The target is a bacterial GNAT family N-acetyltransferase.

Target sequence: HHIIVNEIDEKIISSCVCVIIPNLTRNARSYAFIENVVTHADYRGMGYASECLNFAGEIAKKENCYKMMLLTGSKDESTLNFYKNAGYNCADKTAFIQWIK

Starting minibinder sequence: SRVRALDLKNMDPMKAVDAGIQIFDVFFPNVDQKALSGLHQKLQAGGAKARNKKEKRKLARLIRREVAKVRKEQGLSSEEFVSTLNTFLMLLVQ

The predicted pose of the binder on its target:
């Protein structure tokens, strides 16, 4: 997996994690799972998280991934629109979560 | 701005600690800055000692313990805390 950071003045202000998951189907192509997308509050809405996601996309292409996917806990319309504008759809699958203590 | 992947395999443990603390601060911008500075100092002392695989595992245990203390003291959410801890551990296990 890959920890991707975006820096201004040698300070990390945005980050995400790209996990490459091996797969035995789909012609043995891996897929990428994106986690921990975050941007410092003072730097939000300025495209820095998009730069992290674009970098993750290049990693996924290099790894011959057939898809990229993520989950978000946010119900906020601006966050959902951010991912939609980045090319992630929310209609093709339904996610279920079970918390384990 | 500069985007890159962290070189976890070759990363100096003290630099990994610095990156982890910065990521922690991004996740929890309202955390008490004295508590974050204290955490940083403790983890850097452990990072300076982490020269081999055994010592890196000791540093990972120290991070788990000390980050958990800060989470508890600051009332941070468990989901965001787990993500931050996993980021720290991934920096050290590679």
């Amino acid at each position: 997996h890959h920890i991707i950071v975006n820096e201004i003045d040698e300070k990390i202000i945005s980050s995400c994690v790209c996990v490459i998951i091996p797969n035995l189907t789909r012609n043995a192509r891996s897929y990428a799972f994106i986690e921990n997308v975050v941007t410092h509050a003072d730097y939000r809405g300025m495209g820095y998280a998009s730069e992290c996601l674009n970098f993750a996309g290049e990693i996924a292409k290099k790894e011959n991934c057939y898809k990229m996917m993520l989950l978000t806990g946010s119900k906020d319309e601006s966050t959902l629109n951010f991912y939609k504008n980045a090319g992630y759809n929310c209609a093709d699958k339904t996610a279920f979560i079970q918390w384990i203590k | 701005s500069r985007v890159r992947a962290l070189d976890l395999k070759n990363m100096d443990p003290m630099k990994a600690v610095d990156a982890g603390i910065q990521i922690f601060d991004v996740f929890f911008p309202n955390v008490d800055q004295k508590a974050l500075s204290g955490l940083h100092q403790k983890l850097q002392a452990g990072g300076a000692k982490a020269r081999n695989k055994k010592e890196k595992r000791k540093l990972a245990r120290l991070i788990r313990r000390e980050v958990a203390k800060v989470r508890k003291e600051q009332g941070l959410s468990s989901e965001e805390f787990v993500s931050t801890l996993n980021t720290f551990l991934m920096l050290l296990v590679q």

All structures and effects on binding here are computed, judged from a structure prediction model's assessment of the interface rather than measured.

What does tyrosine in place of Phe27, in the binder's first helix, do to the starting design?

Prediction: Binding is improved, and this variant becomes the running best. Phenylalanine packs against target Asn36 and Val38; tyrosine keeps only Val38, while binder Pro29 gains contact with target His40. The added hydroxyl makes no evident hydrogen bond, so the benefit may come from how the neighbouring loop settles.

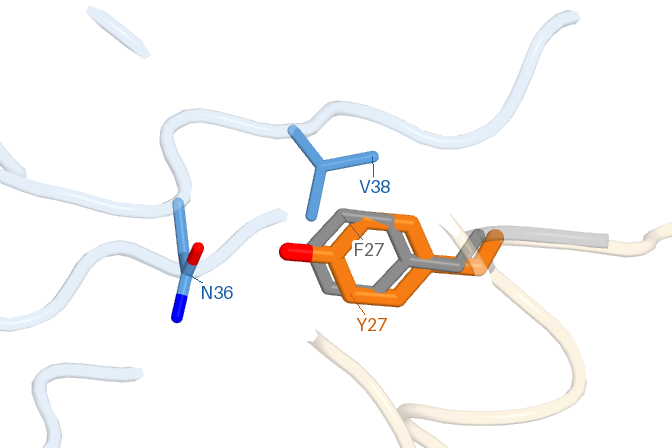
Tyrosine in place of Phe27 near target Asn36 and Val38, with the old side chain gray, the new one orange and target residues blue. Here and below, any dashes link polar atoms that lie close in one sampled model; only those that persist from model to model count as bonds in the text.

How does the running best fare with alanine in place of Val26, in the same helix?

Prediction: The variant is expected to be a weaker binder. Valine touches target Ile12, Ile13, Val38, Thr39 and His40, whereas alanine reaches only Val38 and His40. Binder Tyr27 picks up target Asn36, but Pro29 loses His40. A lone methyl group probably underfills this largely nonpolar patch.

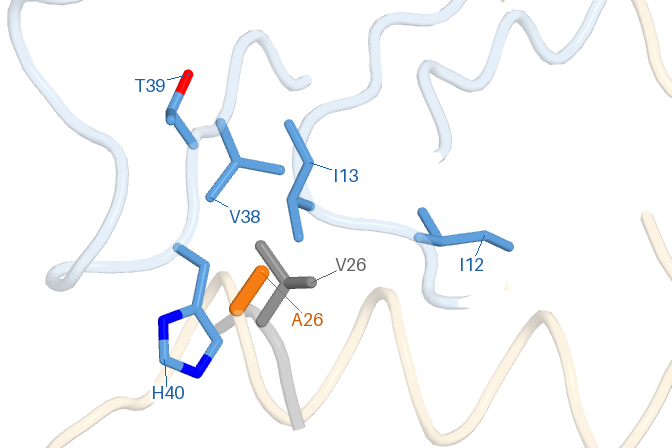
Alanine in place of Val26, with target Ile12, Ile13, Val38, Thr39 and His40.

What about asparagine in place of Val26?

Prediction: Binding is essentially unchanged, so valine stays. Asparagine packs only against target Val38 and His40 but hydrogen-bonds to the Ile12 backbone. Binder Ile23 and Pro29 lose target Ile12 and His40 respectively, while binder Ser1 and Glu79 gain target Ile8 and Trp99. A hydrogen bond from a roughly valine-sized residue may offset the lost packing.

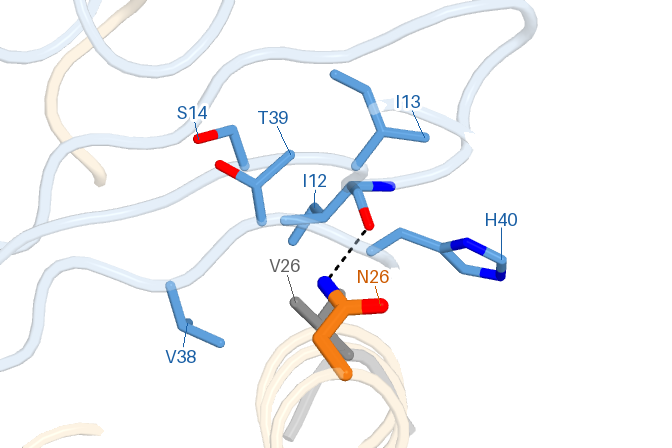
Asparagine in place of Val26, with target Ile12, Ile13, Ser14, Val38, Thr39 and His40.

Does aspartate in place of Glu79, in the binder's fourth helix, make a difference?

Prediction: The effect is negligible, and the mutation is not kept. Glutamate only grazes target Trp99, and the shorter aspartate has no consistent partner, suggesting that this contact contributes little.

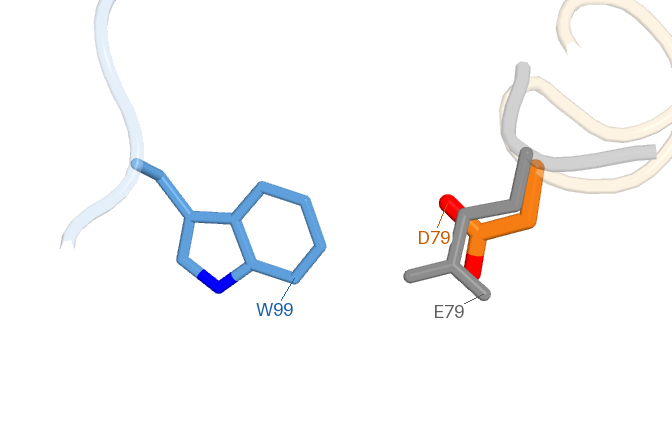
Aspartate in place of Glu79, with target Trp99.

What happens with tyrosine in place of Leu6, in the loop after the binder's first strand?

Prediction: The effect on binding is negative. Like leucine, tyrosine forms a backbone hydrogen bond with target Ile3 and packs against Ile3 and Val5. Binder Met90, however, loses contact with Ile3. The rigid ring may fit this spot less well than leucine does.

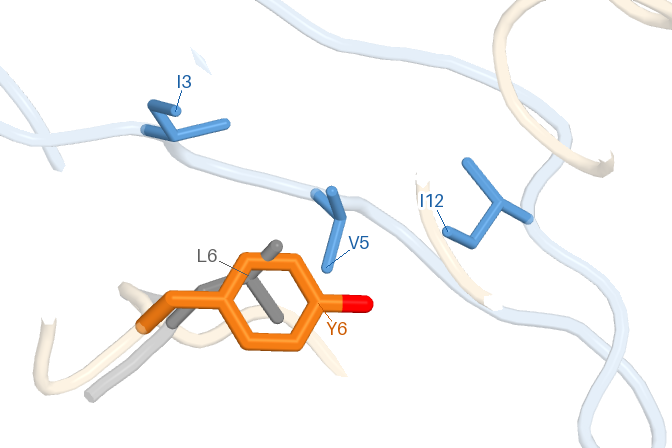
Tyrosine in place of Leu6, with target Ile3, Val5 and Ile12.

And with tryptophan in place of Leu6?

Prediction: Binding is greatly reduced. Tryptophan preserves leucine's contacts with target Ile3 and Val5 and even reaches Ile12. The contacts alone do not explain the drop, though so bulky a ring may be hard to accommodate.

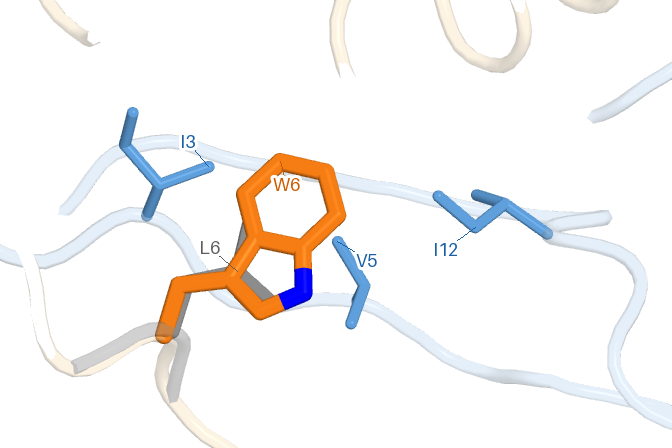
Tryptophan in place of Leu6, with target Ile3, Val5 and Ile12.

How does glutamate in place of Gln22, in the binder's first helix, compare with the running best?

Prediction: A weaker binder is expected. Both residues pack against target Ile12 and hydrogen-bond to its backbone. With the contacts unaltered, the likely cost is the new charge, placed against a nonpolar side chain and near target Glu10.

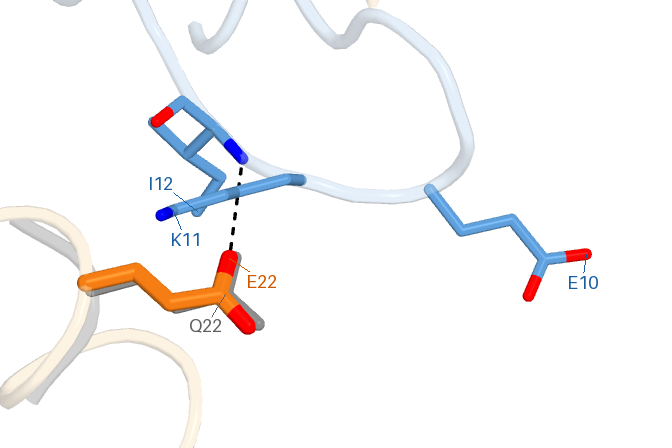
Glutamate in place of Gln22, with target Glu10, Lys11 and Ile12.

What is the effect of histidine in place of Val26?

Prediction: Binding is reduced. Histidine hydrogen-bonds to the backbone of target Ile12 and keeps Ile13, Val38 and His40, but gives up valine's packing on Ile12 and Thr39. Binder Ile23 gains target Ser15, and Pro29 loses His40. Asparagine makes a similar bond without a net penalty, which suggests that the ring is too large here.

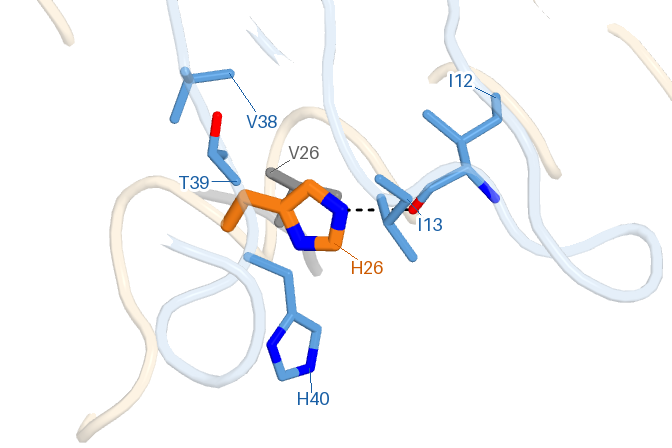
Histidine in place of Val26, with target Ile12, Ile13, Val38, Thr39 and His40.

How does the design respond to lysine in place of Arg4, in the binder's first strand?

Prediction: Binding stays about the same, and arginine is retained. Either residue packs against target Val5, pairs with its backbone and forms a salt bridge with Glu7. Binder Arg2 adds a backbone hydrogen bond to target Asn6. Both long, positive side chains appear able to fill the role.

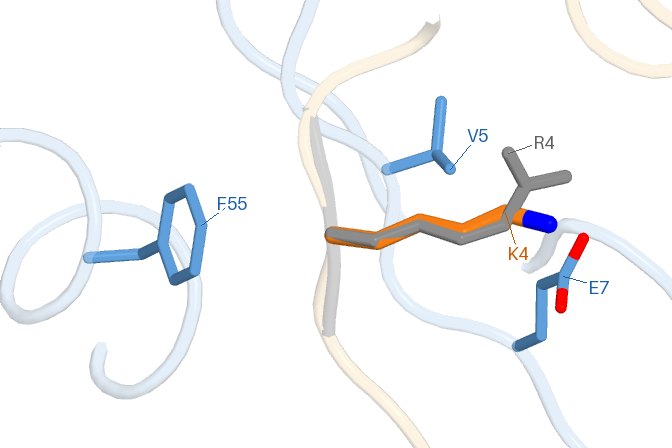
Lysine in place of Arg4, with target Val5, Glu7 and Phe55.

What follows from isoleucine in place of Leu8, in the loop beyond that strand?

Prediction: The effect is neutral, leaving the running best as it is. Both isomers pack against target Ile3, so this contact seems indifferent to where the side chain branches.

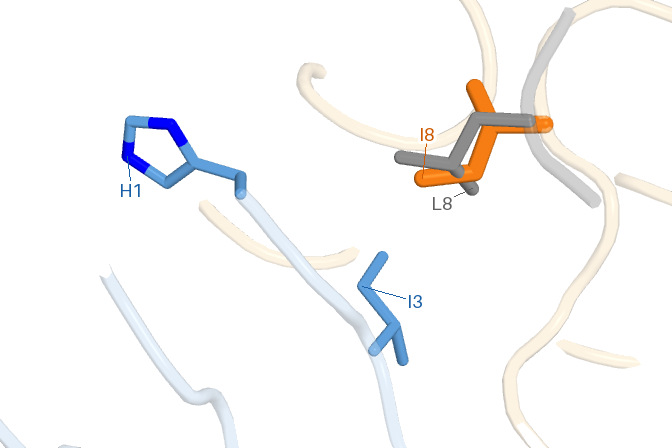
Isoleucine in place of Leu8, with target His1 and Ile3.

What does valine in place of Leu6 do?

Prediction: The variant is expected to bind more weakly. Valine retains the backbone bond to target Ile3 and the packing on Ile3 and Val5, but binder Val3 loses target Asn6 and binder Met90 loses Ile3. Since larger rings also fare poorly, leucine's particular shape may be what counts.

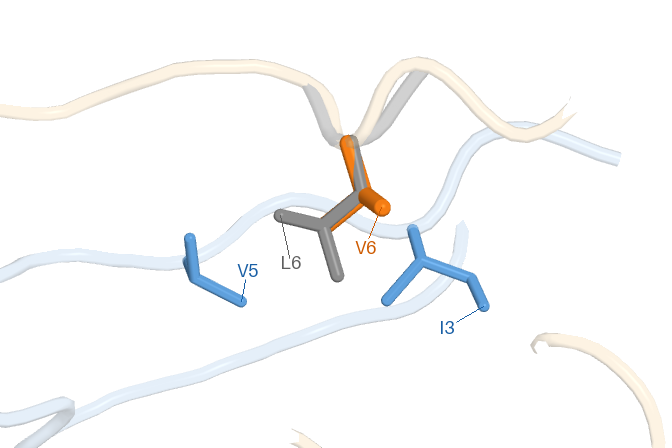
Valine in place of Leu6, with target Ile3 and Val5.

What happens with aspartate in place of Ser1, at the binder's N-terminus?

Prediction: The effect is negative. Serine hydrogen-bonds to target Asn6 and Glu51 and rests against Tyr48, while aspartate holds no lasting contact. Binder Arg2 takes over those partners, including a salt bridge with Glu51, and Pro29 loses target His40. Repulsion from Glu51 plausibly pushes the aspartate away.

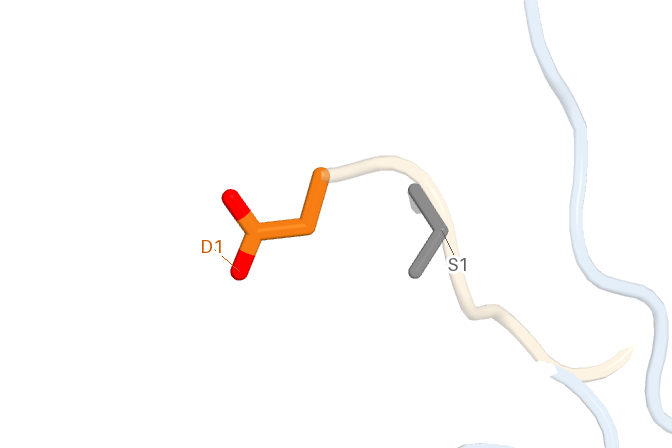
Aspartate in place of Ser1, with the old binder overlaid on the new pose and no target residue near enough to draw.

How does lysine in place of Gln22 fare?

Prediction: Binding is reduced. Lysine still packs against target Ile12, but its hydrogen bond moves from the backbone of Ile12 to that of Glu10. Binder Ser1 gains target Ile8. With both charges disfavoured, the site appears to prefer glutamine's neutral amide, which can both donate and accept hydrogen bonds.

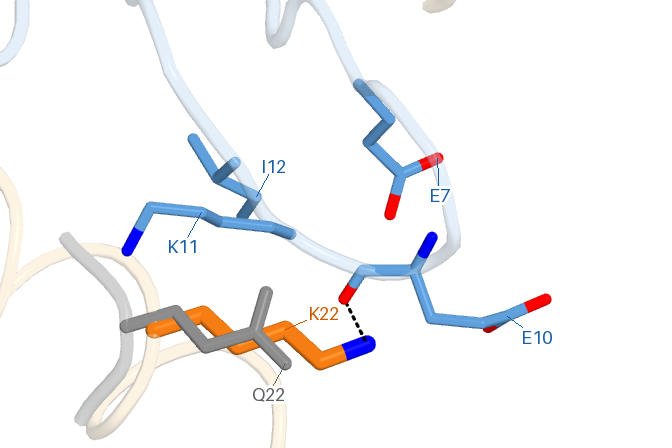
Lysine in place of Gln22, with target Glu7, Glu10, Lys11 and Ile12.

What is the effect of methionine in place of Ile63, in the binder's third helix?

Prediction: A stronger binder is expected, and this variant becomes the running best. Neither residue makes steady contact with the target. Elsewhere, binder Gln22 gains a hydrogen bond to the backbone of target Glu10, binder Asp25 a salt bridge with target Lys11, and binder Glu80 a backbone hydrogen bond to target Asn36. Binder Leu8 and Met90 lose target Ile3. The effect is presumably indirect, perhaps a small shift in how the helices pack.

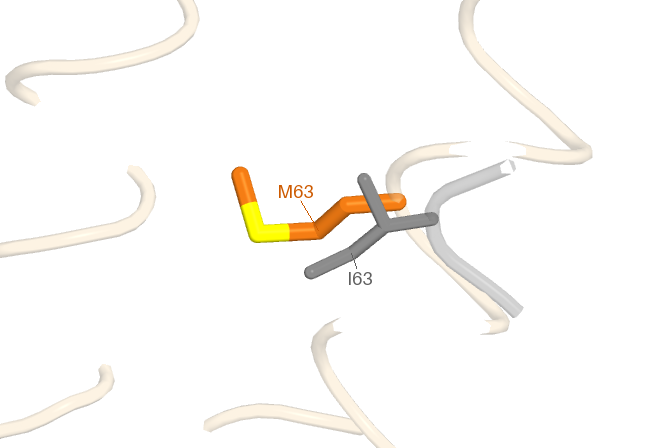
Methionine in place of Ile63, with the old binder overlaid on the new pose and no target residue near enough to draw.

With Tyr27 and Met63 carried forward, what does isoleucine in place of Leu6 do?

Prediction: The effect is strongly negative. Isoleucine keeps leucine's contacts with target Ile3 and Val5, and binder Arg4 gains packing on Val5. Yet the polar contacts that binder Gln22, Asp25 and Glu80 acquired with Met63 all disappear. Branching next to the backbone, as valine also has, may alter how the binder sits.

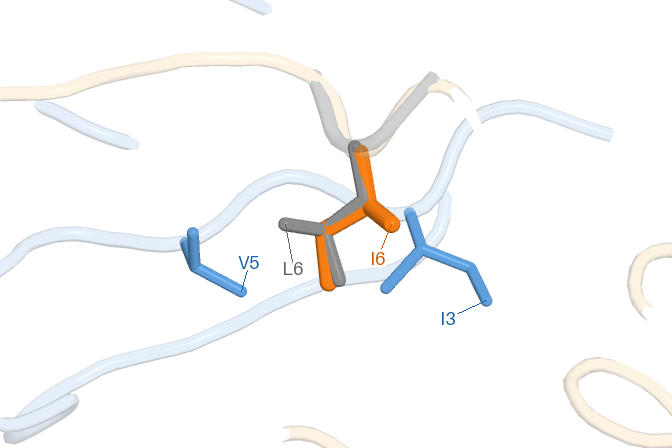
Isoleucine in place of Leu6, with target Ile3 and Val5.

How does the running best fare with tyrosine in place of Phe88, in the binder's fourth helix?

Prediction: The variant is expected to be a much weaker binder. Both rings pack against target Ile3, and binder Arg4 and Leu8 gain target Val5 and Ile3 respectively. However, binder Gln22 loses its bond to target Glu10, binder Asp25 its salt bridge with Lys11, and binder Val26 its packing on Ile12. The hydroxyl may be poorly accommodated in nonpolar surroundings, displacing the first helix.

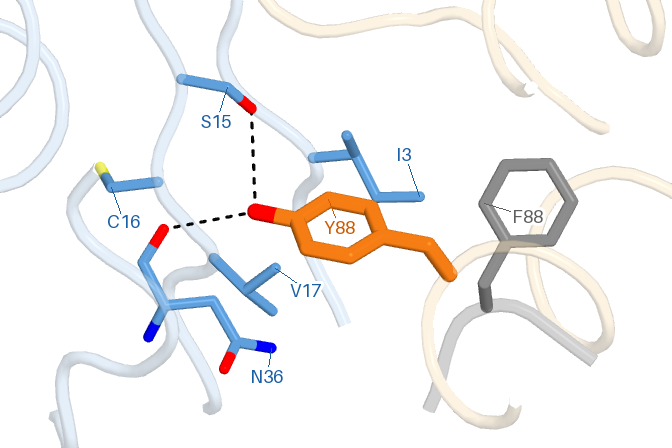
Tyrosine in place of Phe88, with target Ile3, Ser15, Cys16, Val17 and Asn36.

The best design overall has tyrosine in place of Phe27 and methionine in place of Ile63. Its interface is modelled with confidence, and its predicted binding is greatly improved over the start.

Final sequence: SRVRALDLKNMDPMKAVDAGIQIFDVYFPNVDQKALSGLHQKLQAGGAKARNKKEKRKLARLMRREVAKVRKEQGLSSEEFVSTLNTFLMLLVQ

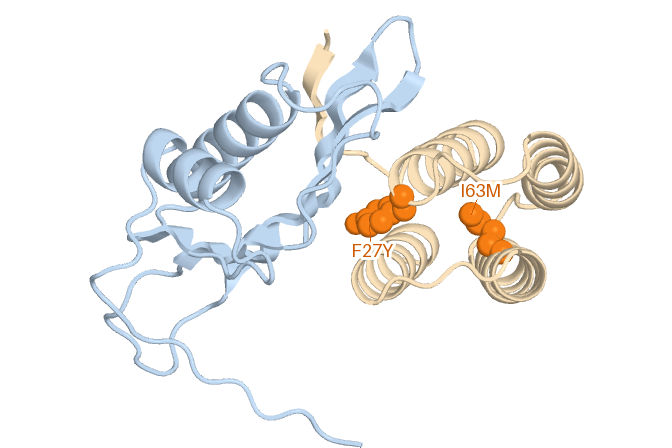
The final complex, with the target pale blue, the binder pale orange and side chains that differ from the start as orange spheres.

For this target, the predictions favor a binder whose N-terminal residues pair, backbone to backbone, with target Ile3, Val5 and Glu7. That segment does best with a small hydrogen-bonding serine at position 1, arginine or lysine at 4, and leucine at 6. Binder Phe88, Thr87 and Leu91 also pack against target Ile3, while binder Glu80, Ser83 and Thr84 hydrogen-bond to target Asn36.

Along the first helix, the predictions favor neutral glutamine at 22 against target Ile12, a medium-sized valine or asparagine at 26, and tyrosine at 27 against target Val38. Methionine at 63 appears to help from outside the interface, and positions 8 and 79 tolerate the conservative mutations tried. The changes to avoid are aspartate at 1, aromatic or beta-branched residues at 6, either charge at 22, alanine or histidine at 26, and tyrosine at 88.